Replacements in a minibinder against ferredoxin–NAD(+) reductase

The target was ferredoxin–NAD(+) reductase from Crenothrix polyspora, possibly just one domain of the enzyme.

Target sequence: MLLVGTGTGLAPLVGIIYDALQQNHTGPIHLFHGSRDIDGLYLMNEMRELAVTVDNFYYTPCLSGENTATDLITGRAHDVAFAATPTLKGWRVYLCGHPEMVQQTQKKAYLKGASLSDIYTDAFHVNLPTVNVVSSNAF

The starting point was a minibinder of 92 residues.

Starting binder: DEEDEKIKNRMRLLFLQFILILALLHSGDGSAKEFRKRLKEAKKAKKELRKDGSKLKSPKARKLFRKVMKIMKRMAKEIEEMIKKKEEKEKQ

Co-folded model of the target and the binder:
Amino acid sequence: MLLVGTGTGLAPLVGIIYDALQQNHTGPIHLFHGSRDIDGLYLMNEMRELAVTVDNFYYTPCLSGENTATDLITGRAHDVAFAATPTLKGWRVYLCGHPEMVQQTQKKAYLKGASLSDIYTDAFHVNLPTVNVVSSNAF
Amino acid sequence: DEEDEKIKNRMRLLFLQFILILALLHSGDGSAKEFRKRLKEAKKAKKELRKDGSKLKSPKARKLFRKVMKIMKRMAKEIEEMIKKKEEKEKQ
């Protein structure tokens, strides 16, 4: 799974990751989250810690603006994602964020080998997770 | 170890649940009442999960478990603060 988000587009992508792990997805899950400034890269510490706790989850925060003094990768999230994935054949791709990023990334993902039916944009909604009745923890 | 993996899976999903609540609060969608319900459910699940921490056999797994429990406690406090601010806005 390849997930690319900008700004507040993080929340729907986290919901998709939750659903994938609840359904025992074992393939790689790569999240690229981008912003122009550092304030838009919220929850970085939490996402880095999630990557430590989930063996198939990989997190790459990207800073496209002028503050390059940090340990963050410089670049737009979709450019960094495509550099890291030379082919997208057989990949599911999830895009959420600025409409221009979504449209450009959708076109390039197709050209990189992703099937149009495996590219998901703006069509997904995030429901807050609830503890179900089969869990030993809560009702 | 299958038993350790079951506990770790519950921990991972609960950790994601706290992250999702925070991420949705940052996006500004939803009501403060709904977020309070979700926080209450997550905190209840966290309390139940804490009871099983001593069942982890691997010392490495127990260390990670304690670290993640501490992080979720911090996230719960942050979520509470954001909900309080949202409630004040909704009264205006």

The target's site was a largely hydrophobic surface formed by helical residues, including Val14, Ile17, Tyr18, Leu21, Met47 and Leu50. Around it lay the acidic Glu46 and Glu49, the polar Thr53, and loops carrying Tyr42, Leu43, Leu128 and Pro129. The binder laid its first helix across this surface, with the second beside the target's Leu128 and the third along the glutamates.

All structures and effects on binding here are a prediction model's informed guesses, and none was measured. Each design made two replacements in the reference, meaning the best binder up to that point.

1. For the variant with leucine 13 to phenylalanine and methionine 75 to phenylalanine, the predicted strength of binding shrank sharply. The binder's Leu13 had rested against the target's Tyr18, Leu21 and Gln22, and its Met75 against Glu46. The variant had no reliable bound arrangement, so its contacts could not be read. A rigid ring may have been too bulky at either place. The starting binder remained the reference.

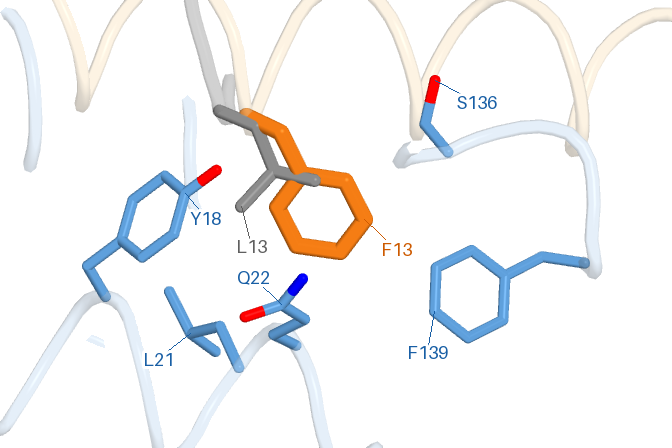
Leucine 13 to phenylalanine near the target's Tyr18, Leu21 and Gln22, with the old side chain in gray, the new one in orange and target residues in blue. The close-ups each come from a single predicted structure, whose polar contacts are dashed; the discussion ignores those that don't recur across predictions.

2. With isoleucine 19 to tyrosine and histidine 26 to valine, the computed affinity for the target fell steeply. On the first helix, Ile19 had nestled among the target's Val14, Glu46, Met47 and Leu50, while His26 lay against Tyr42. No trustworthy complex emerged. Tyrosine plausibly crowded that mostly greasy pocket, though valine could also have been too short to reach Tyr42. Neither replacement was kept.

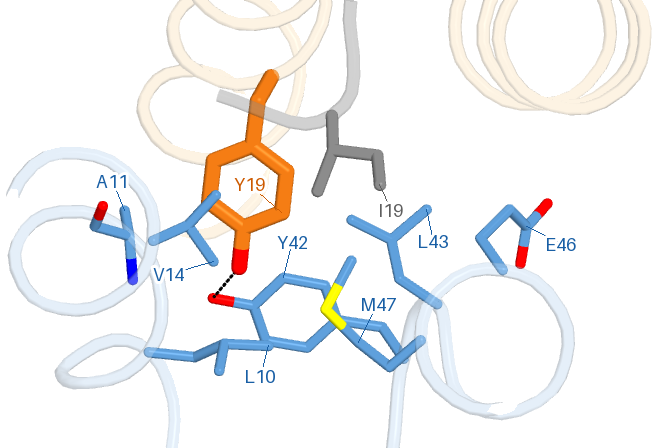
Isoleucine 19 to tyrosine among the target's Val14, Leu43, Glu46 and Met47.

3. The form with serine 27 to histidine and methionine 75 to arginine was predicted to grip the target far less tightly. Locally, both looked attractive. The binder's Ser27 had only grazed the target's Thr8, whereas histidine leaned on Thr8 and Phe124, and Arg75 added a salt bridge to Glu46. However, the binder's Ile19 lost the target's Val14 and Leu50, and its Lys67 lost a salt bridge to Glu49. The gains at the edge seem to have come at the core's expense, and the pair was dropped.

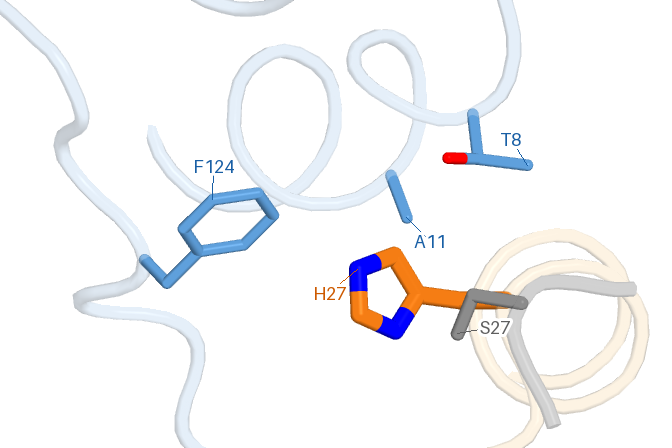
Serine 27 to histidine beside the target's Thr8, Ala11 and Phe124.

4. When alanine 23 to proline and glutamate 78 to alanine were made, modelled binding went down a long way. The binder's Ala23 had sat against the target's Ala11, and its Glu78 near the similarly charged Glu46. The model could not place the variant with confidence. Proline lacks the backbone NH that a helix needs and may have distorted the main binding helix, although it was not tested alone. The reference stood.

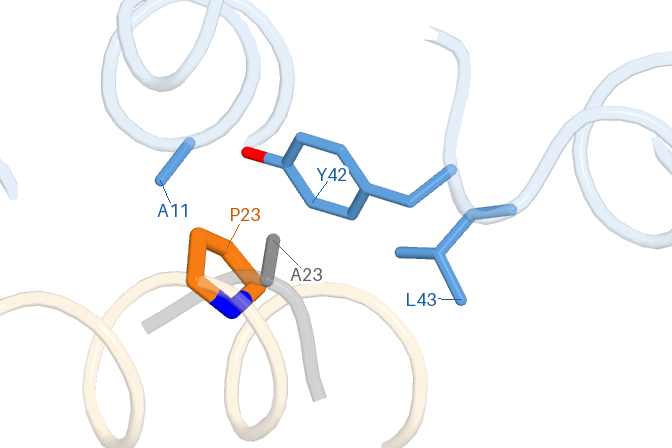
Alanine 23 to proline, laid onto the reference's pose, near the target's Ala11, Tyr42 and Leu43.

5. For the variant with arginine 38 to histidine and glutamate 78 to phenylalanine, the predicted strength of binding persisted at about the same level. On the second helix, His38 touched the target's Leu128 as arginine had. Phe78 removed the like-charge pairing with Glu46 but found no lasting partner. Elsewhere, the binder's Phe15 picked up the target's Thr53, and its Ile21 reached Leu128. With no net gain, the charge repulsion looked like a minor cost, and the reference was unchanged.

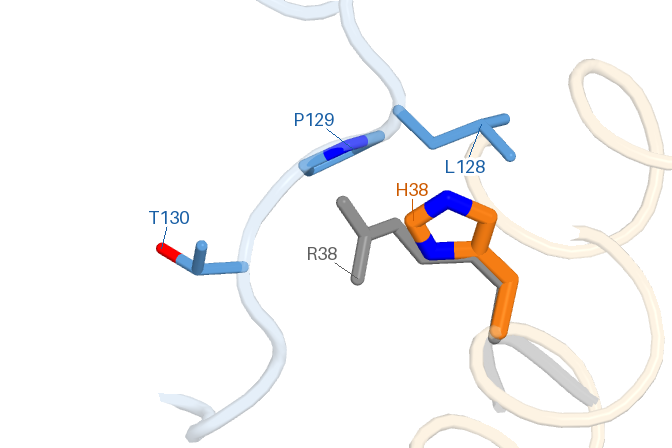
Arginine 38 to histidine beside the target's Leu128, Pro129 and Thr130.

6. With arginine 12 to proline and histidine 26 to arginine, the expected affinity stayed roughly where it was. The binder's Pro12 gave up arginine's hydrogen bond to the backbone of the target's Thr53, but still pressed against Thr53 and Val54. Arg26 kept the contact with Tyr42. The binder's Ile19 slipped off Leu50, while its Glu78 no longer lay close to Glu46. The hydrogen bond thus appeared dispensable in this combination, but neither replacement was carried forward.

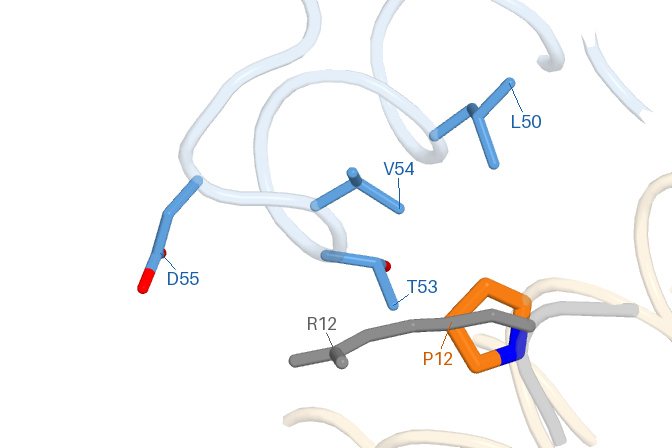
Arginine 12 to proline near the target's Leu50, Thr53 and Val54.

7. The form with glutamine 17 to alanine and serine 27 to alanine gripped the target more tightly in the prediction. The binder's Ala17 met the target's Pro129 as glutamine had, and Ala27 only brushed Thr8, much like serine, so the contacts did not explain the gain. Alanine favors helices and buries no polar group, which may have helped at either position. This design became the reference.

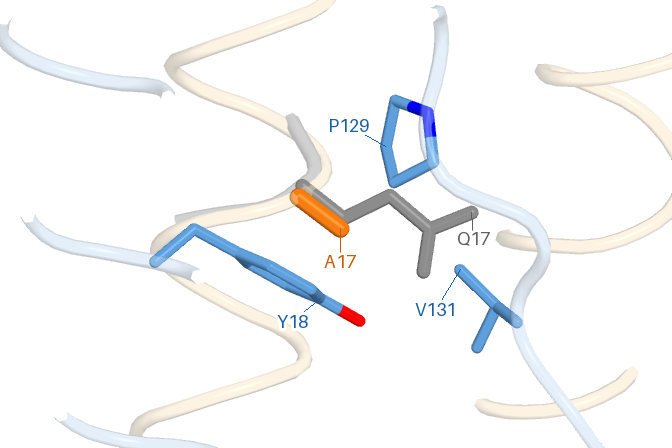
Glutamine 17 to alanine near the target's Tyr18, Pro129 and Val131.

8. After isoleucine 19 to methionine and glutamate 78 to glutamine, computed binding more or less stayed put. The binder's Met19 traded the target's Val14 for Leu43 while holding on to Glu46, Met47 and Leu50, so the pocket evidently had room for a flexible, unbranched chain. Neutral Gln78 hardly met Glu46, and once again a design without that repulsion showed no advantage. Design 7 remained the reference.

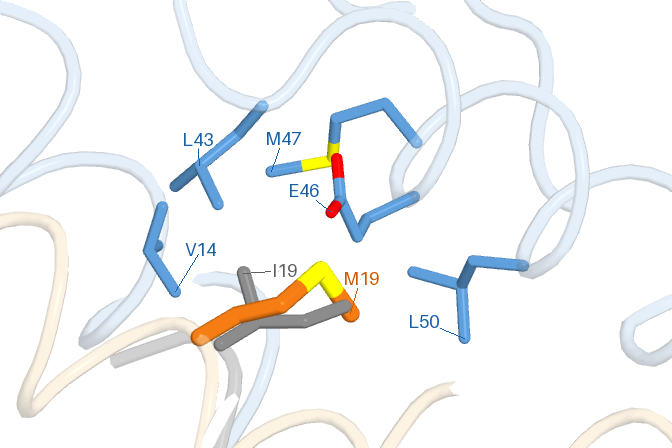
Isoleucine 19 to methionine among the target's Val14, Leu43, Glu46, Met47 and Leu50.

9. For the variant with arginine 10 to asparagine and leucine 16 to methionine, the predicted strength of binding shrank drastically. The binder's Arg10 had touched the target's Val134, and its Leu16 had filled the center of the site between Ile17, Tyr18, Leu21 and Leu50. No dependable pose was found. That hollow may need leucine's branched shape as well as its hydrophobicity, but asparagine, a poor helix former, could share the blame. Both were discarded.

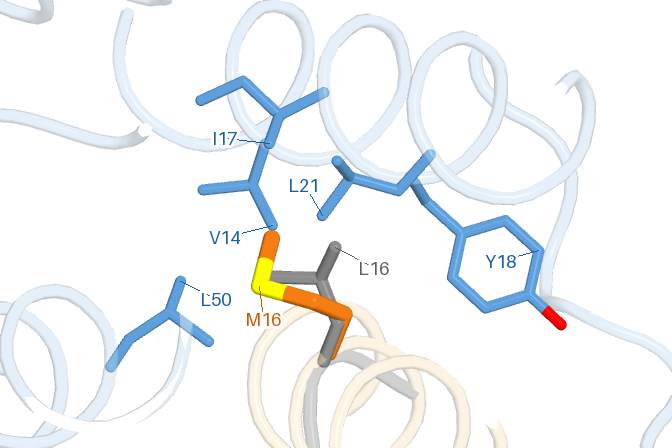
Leucine 16 to methionine, laid onto the reference's pose, among the target's Ile17, Tyr18, Leu21 and Leu50.

10. With asparagine 9 to glutamine and lysine 67 to arginine, the modelled affinity rose. The binder's Asn9 had no steady partner, but glutamine, one methylene longer, made a hydrogen bond to the backbone of the target's Leu21. On the third helix, Arg67 preserved lysine's salt bridge to Glu49, though not its close packing there. The new hydrogen bond was a plausible cause, but the two effects were not separated. Both were kept in the new reference.

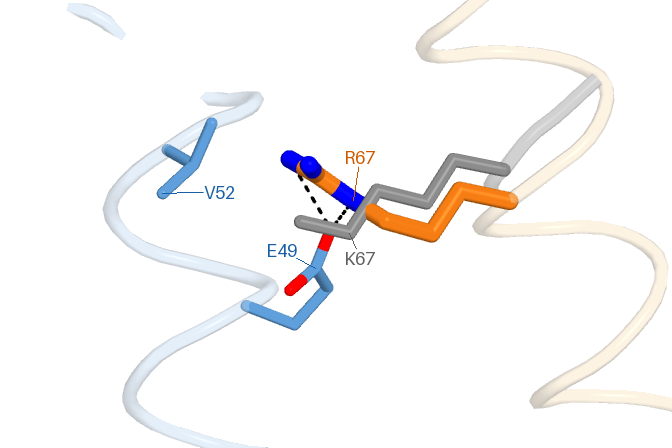
Lysine 67 to arginine beside the target's Glu49 and Val52.

11. The form with phenylalanine 35 to leucine and alanine 45 to methionine was expected to grip the target much less tightly. On the second helix, Phe35 had lain against the target's Leu128, while Ala45 only skimmed Val131. The variant gave no credible complex. Losing the ring may have weakened the support for that loop, or methionine may have needed more room than there was. Design 10 stayed as the reference.

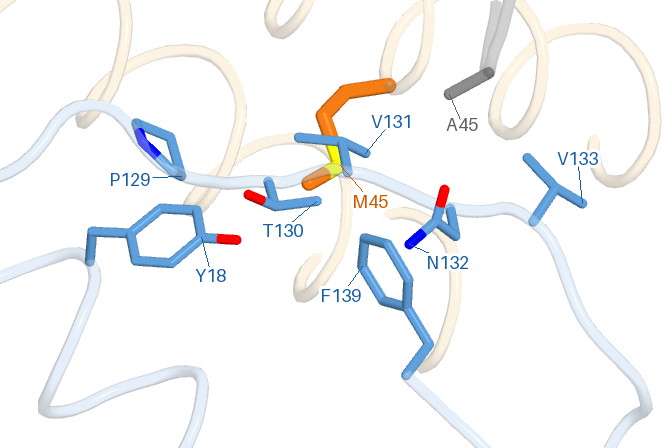
Alanine 45 to methionine, laid onto the reference's pose, near the target's Pro129, Val131 and Val133.

12. On making leucine 14 to asparagine and methionine 75 to histidine, predicted binding went down. The binder's Asn14 lost leucine's faint contact with the target's Val131, while His75 still touched Glu46. More changed elsewhere: the binder's Arg12 lost its hydrogen bond to the Thr53 backbone, Ile19 left Val14, and Leu20 left Pro129. This suggested that the first helix had shifted, although either replacement could have caused it. Neither was retained.

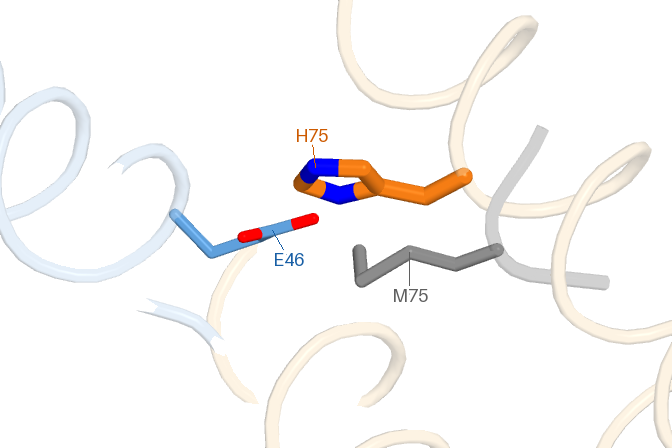
Methionine 75 to histidine beside the target's Glu46.

13. For the variant with leucine 20 to valine and alanine 45 to valine, the computed strength of binding shrank greatly. The binder's Leu20 had reached the target's Val14, Gly15 and Pro129, and its Ala45 had been just within reach of Val131. The bound position became too uncertain to interpret. Valine is shorter than leucine and less comfortable in a helix. This was also another loss involving a larger residue at position 45, so crowding there remained possible. The reference held.

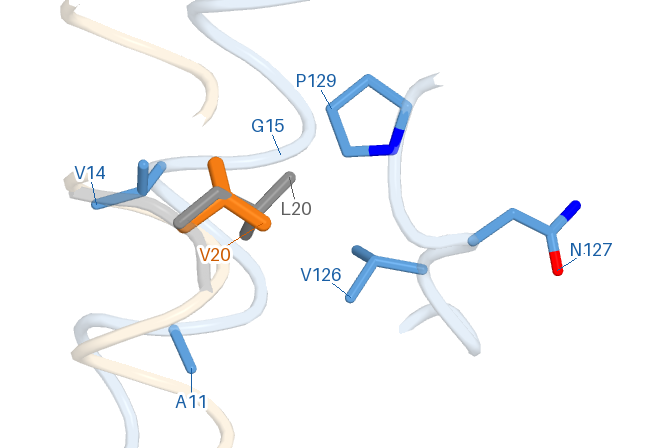
Leucine 20 to valine, laid onto the reference's pose, near the target's Val14, Gly15 and Pro129.

14. With arginine 12 to serine and leucine 16 to glutamine, the predicted affinity fell a long way. The binder's Arg12 had engaged the target's Thr53 and Val54, and its Leu16 had been enclosed by Val14, Ile17, Tyr18 and Leu50. No convincing pose remained. Burying a polar amide in that hollow would be costly, and the result fitted the preference for leucine suggested by design 9, though serine's small size may have contributed. The pair was set aside.

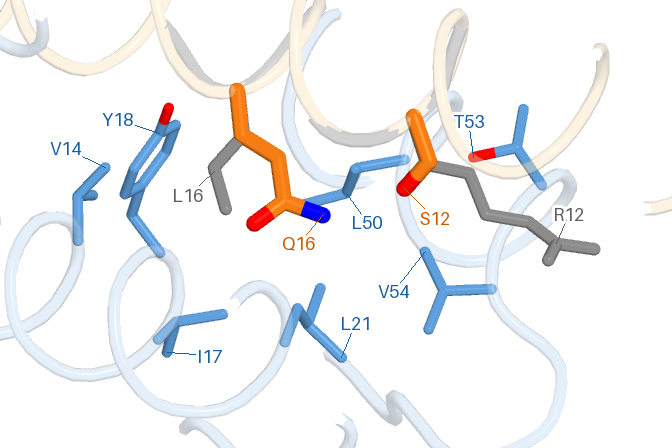
Leucine 16 to glutamine and arginine 12 to serine, laid onto the reference's pose, near the target's Ile17, Tyr18, Leu50 and Thr53.

15. The form with isoleucine 19 to methionine and leucine 22 to valine was modelled as gripping the target more tightly. In the reference, the binder's Ile19 had touched the target's Val14, Glu46 and Met47. Methionine let go of Val14 but added Leu43 and Leu50. The binder's Val22 stayed against Leu43, and its Leu20 lost Gly15. Met19 had brought no gain in design 8, so the smaller neighbor may have let it settle better, but the rest of the binder also differed. This became the reference.

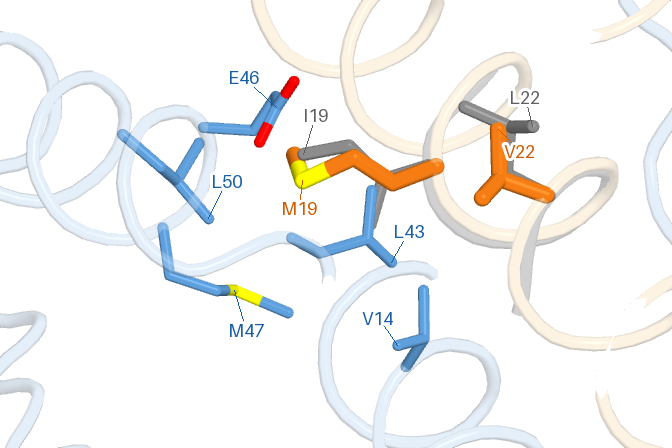
Isoleucine 19 to methionine and leucine 22 to valine near the target's Leu43, Glu46, Met47 and Leu50.

16. When arginine 12 to alanine and histidine 26 to glutamate were introduced, expected binding went down. The binder's Arg12 had made hydrogen bonds to the target's Thr53 and lain against Thr53 and Val54, whereas alanine made only glancing contact with these and Leu50. Glu26 still met Tyr42. The binder's Met11 lost Thr53, while its Val68 gained Glu49. Since proline had kept the packing in design 6, lost surface contact may have mattered more than lost hydrogen bonds, though an added negative charge could also have hurt. Neither replacement was kept.

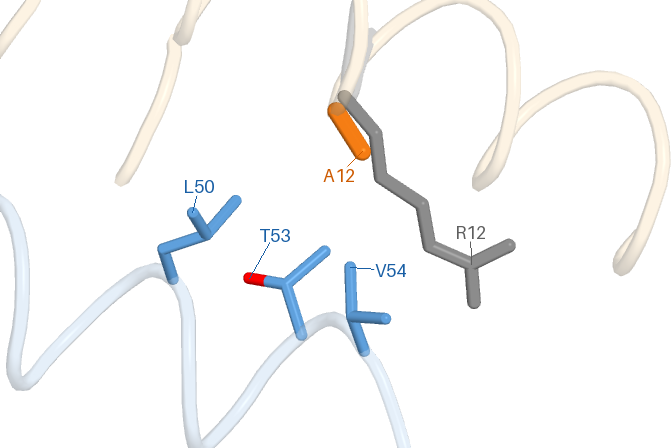
Arginine 12 to alanine near the target's Leu50, Thr53 and Val54.

Design 15 was the best overall, with a confidently modelled interface and predicted binding far better than the starting binder's. It carried Gln9, Ala17, Met19, Val22, Ala27 and Arg67.

Final binder: DEEDEKIKQRMRLLFLAFMLIVALLHAGDGSAKEFRKRLKEAKKAKKELRKDGSKLKSPKARKLFRRVMKIMKRMAKEIEEMIKKKEEKEKQ

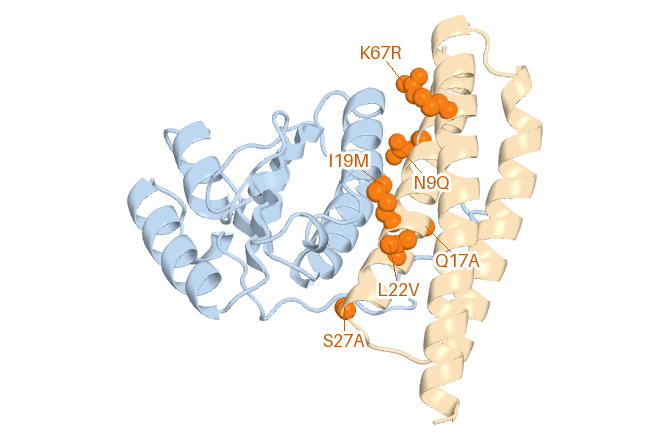
The final complex, with the target in pale blue, the binder in pale orange and the side chains that differ from the start as orange spheres.

Because replacements came in pairs, the lessons for single positions are inferences. The predictions favored an aliphatic face on the binder's first helix: Leu13 and Leu16 against the target's Tyr18 and Leu21, Leu20 against Val14, and Met19 with Val22 beside Leu43. Small residues suited binder positions 17, 23 and 27.

Around that core, the favored binder had Gln9 reaching the target's Leu21 backbone, enough side chain at position 12 to cover Thr53 and Val54, and histidine or arginine at 26 against Tyr42. It also kept Phe35 on Leu128, Met75 on Glu46, and a positive charge at 67 for Glu49. Removing the negative charge at binder position 78 offered no evident benefit.

The predictions argued against aromatic rings at binder positions 13 and 19, a polar or reshaped residue at 16, a shorter one at 20, proline at 23 and extra bulk at 45. They also disfavored new contacts at the rim when these came with a looser hydrophobic core.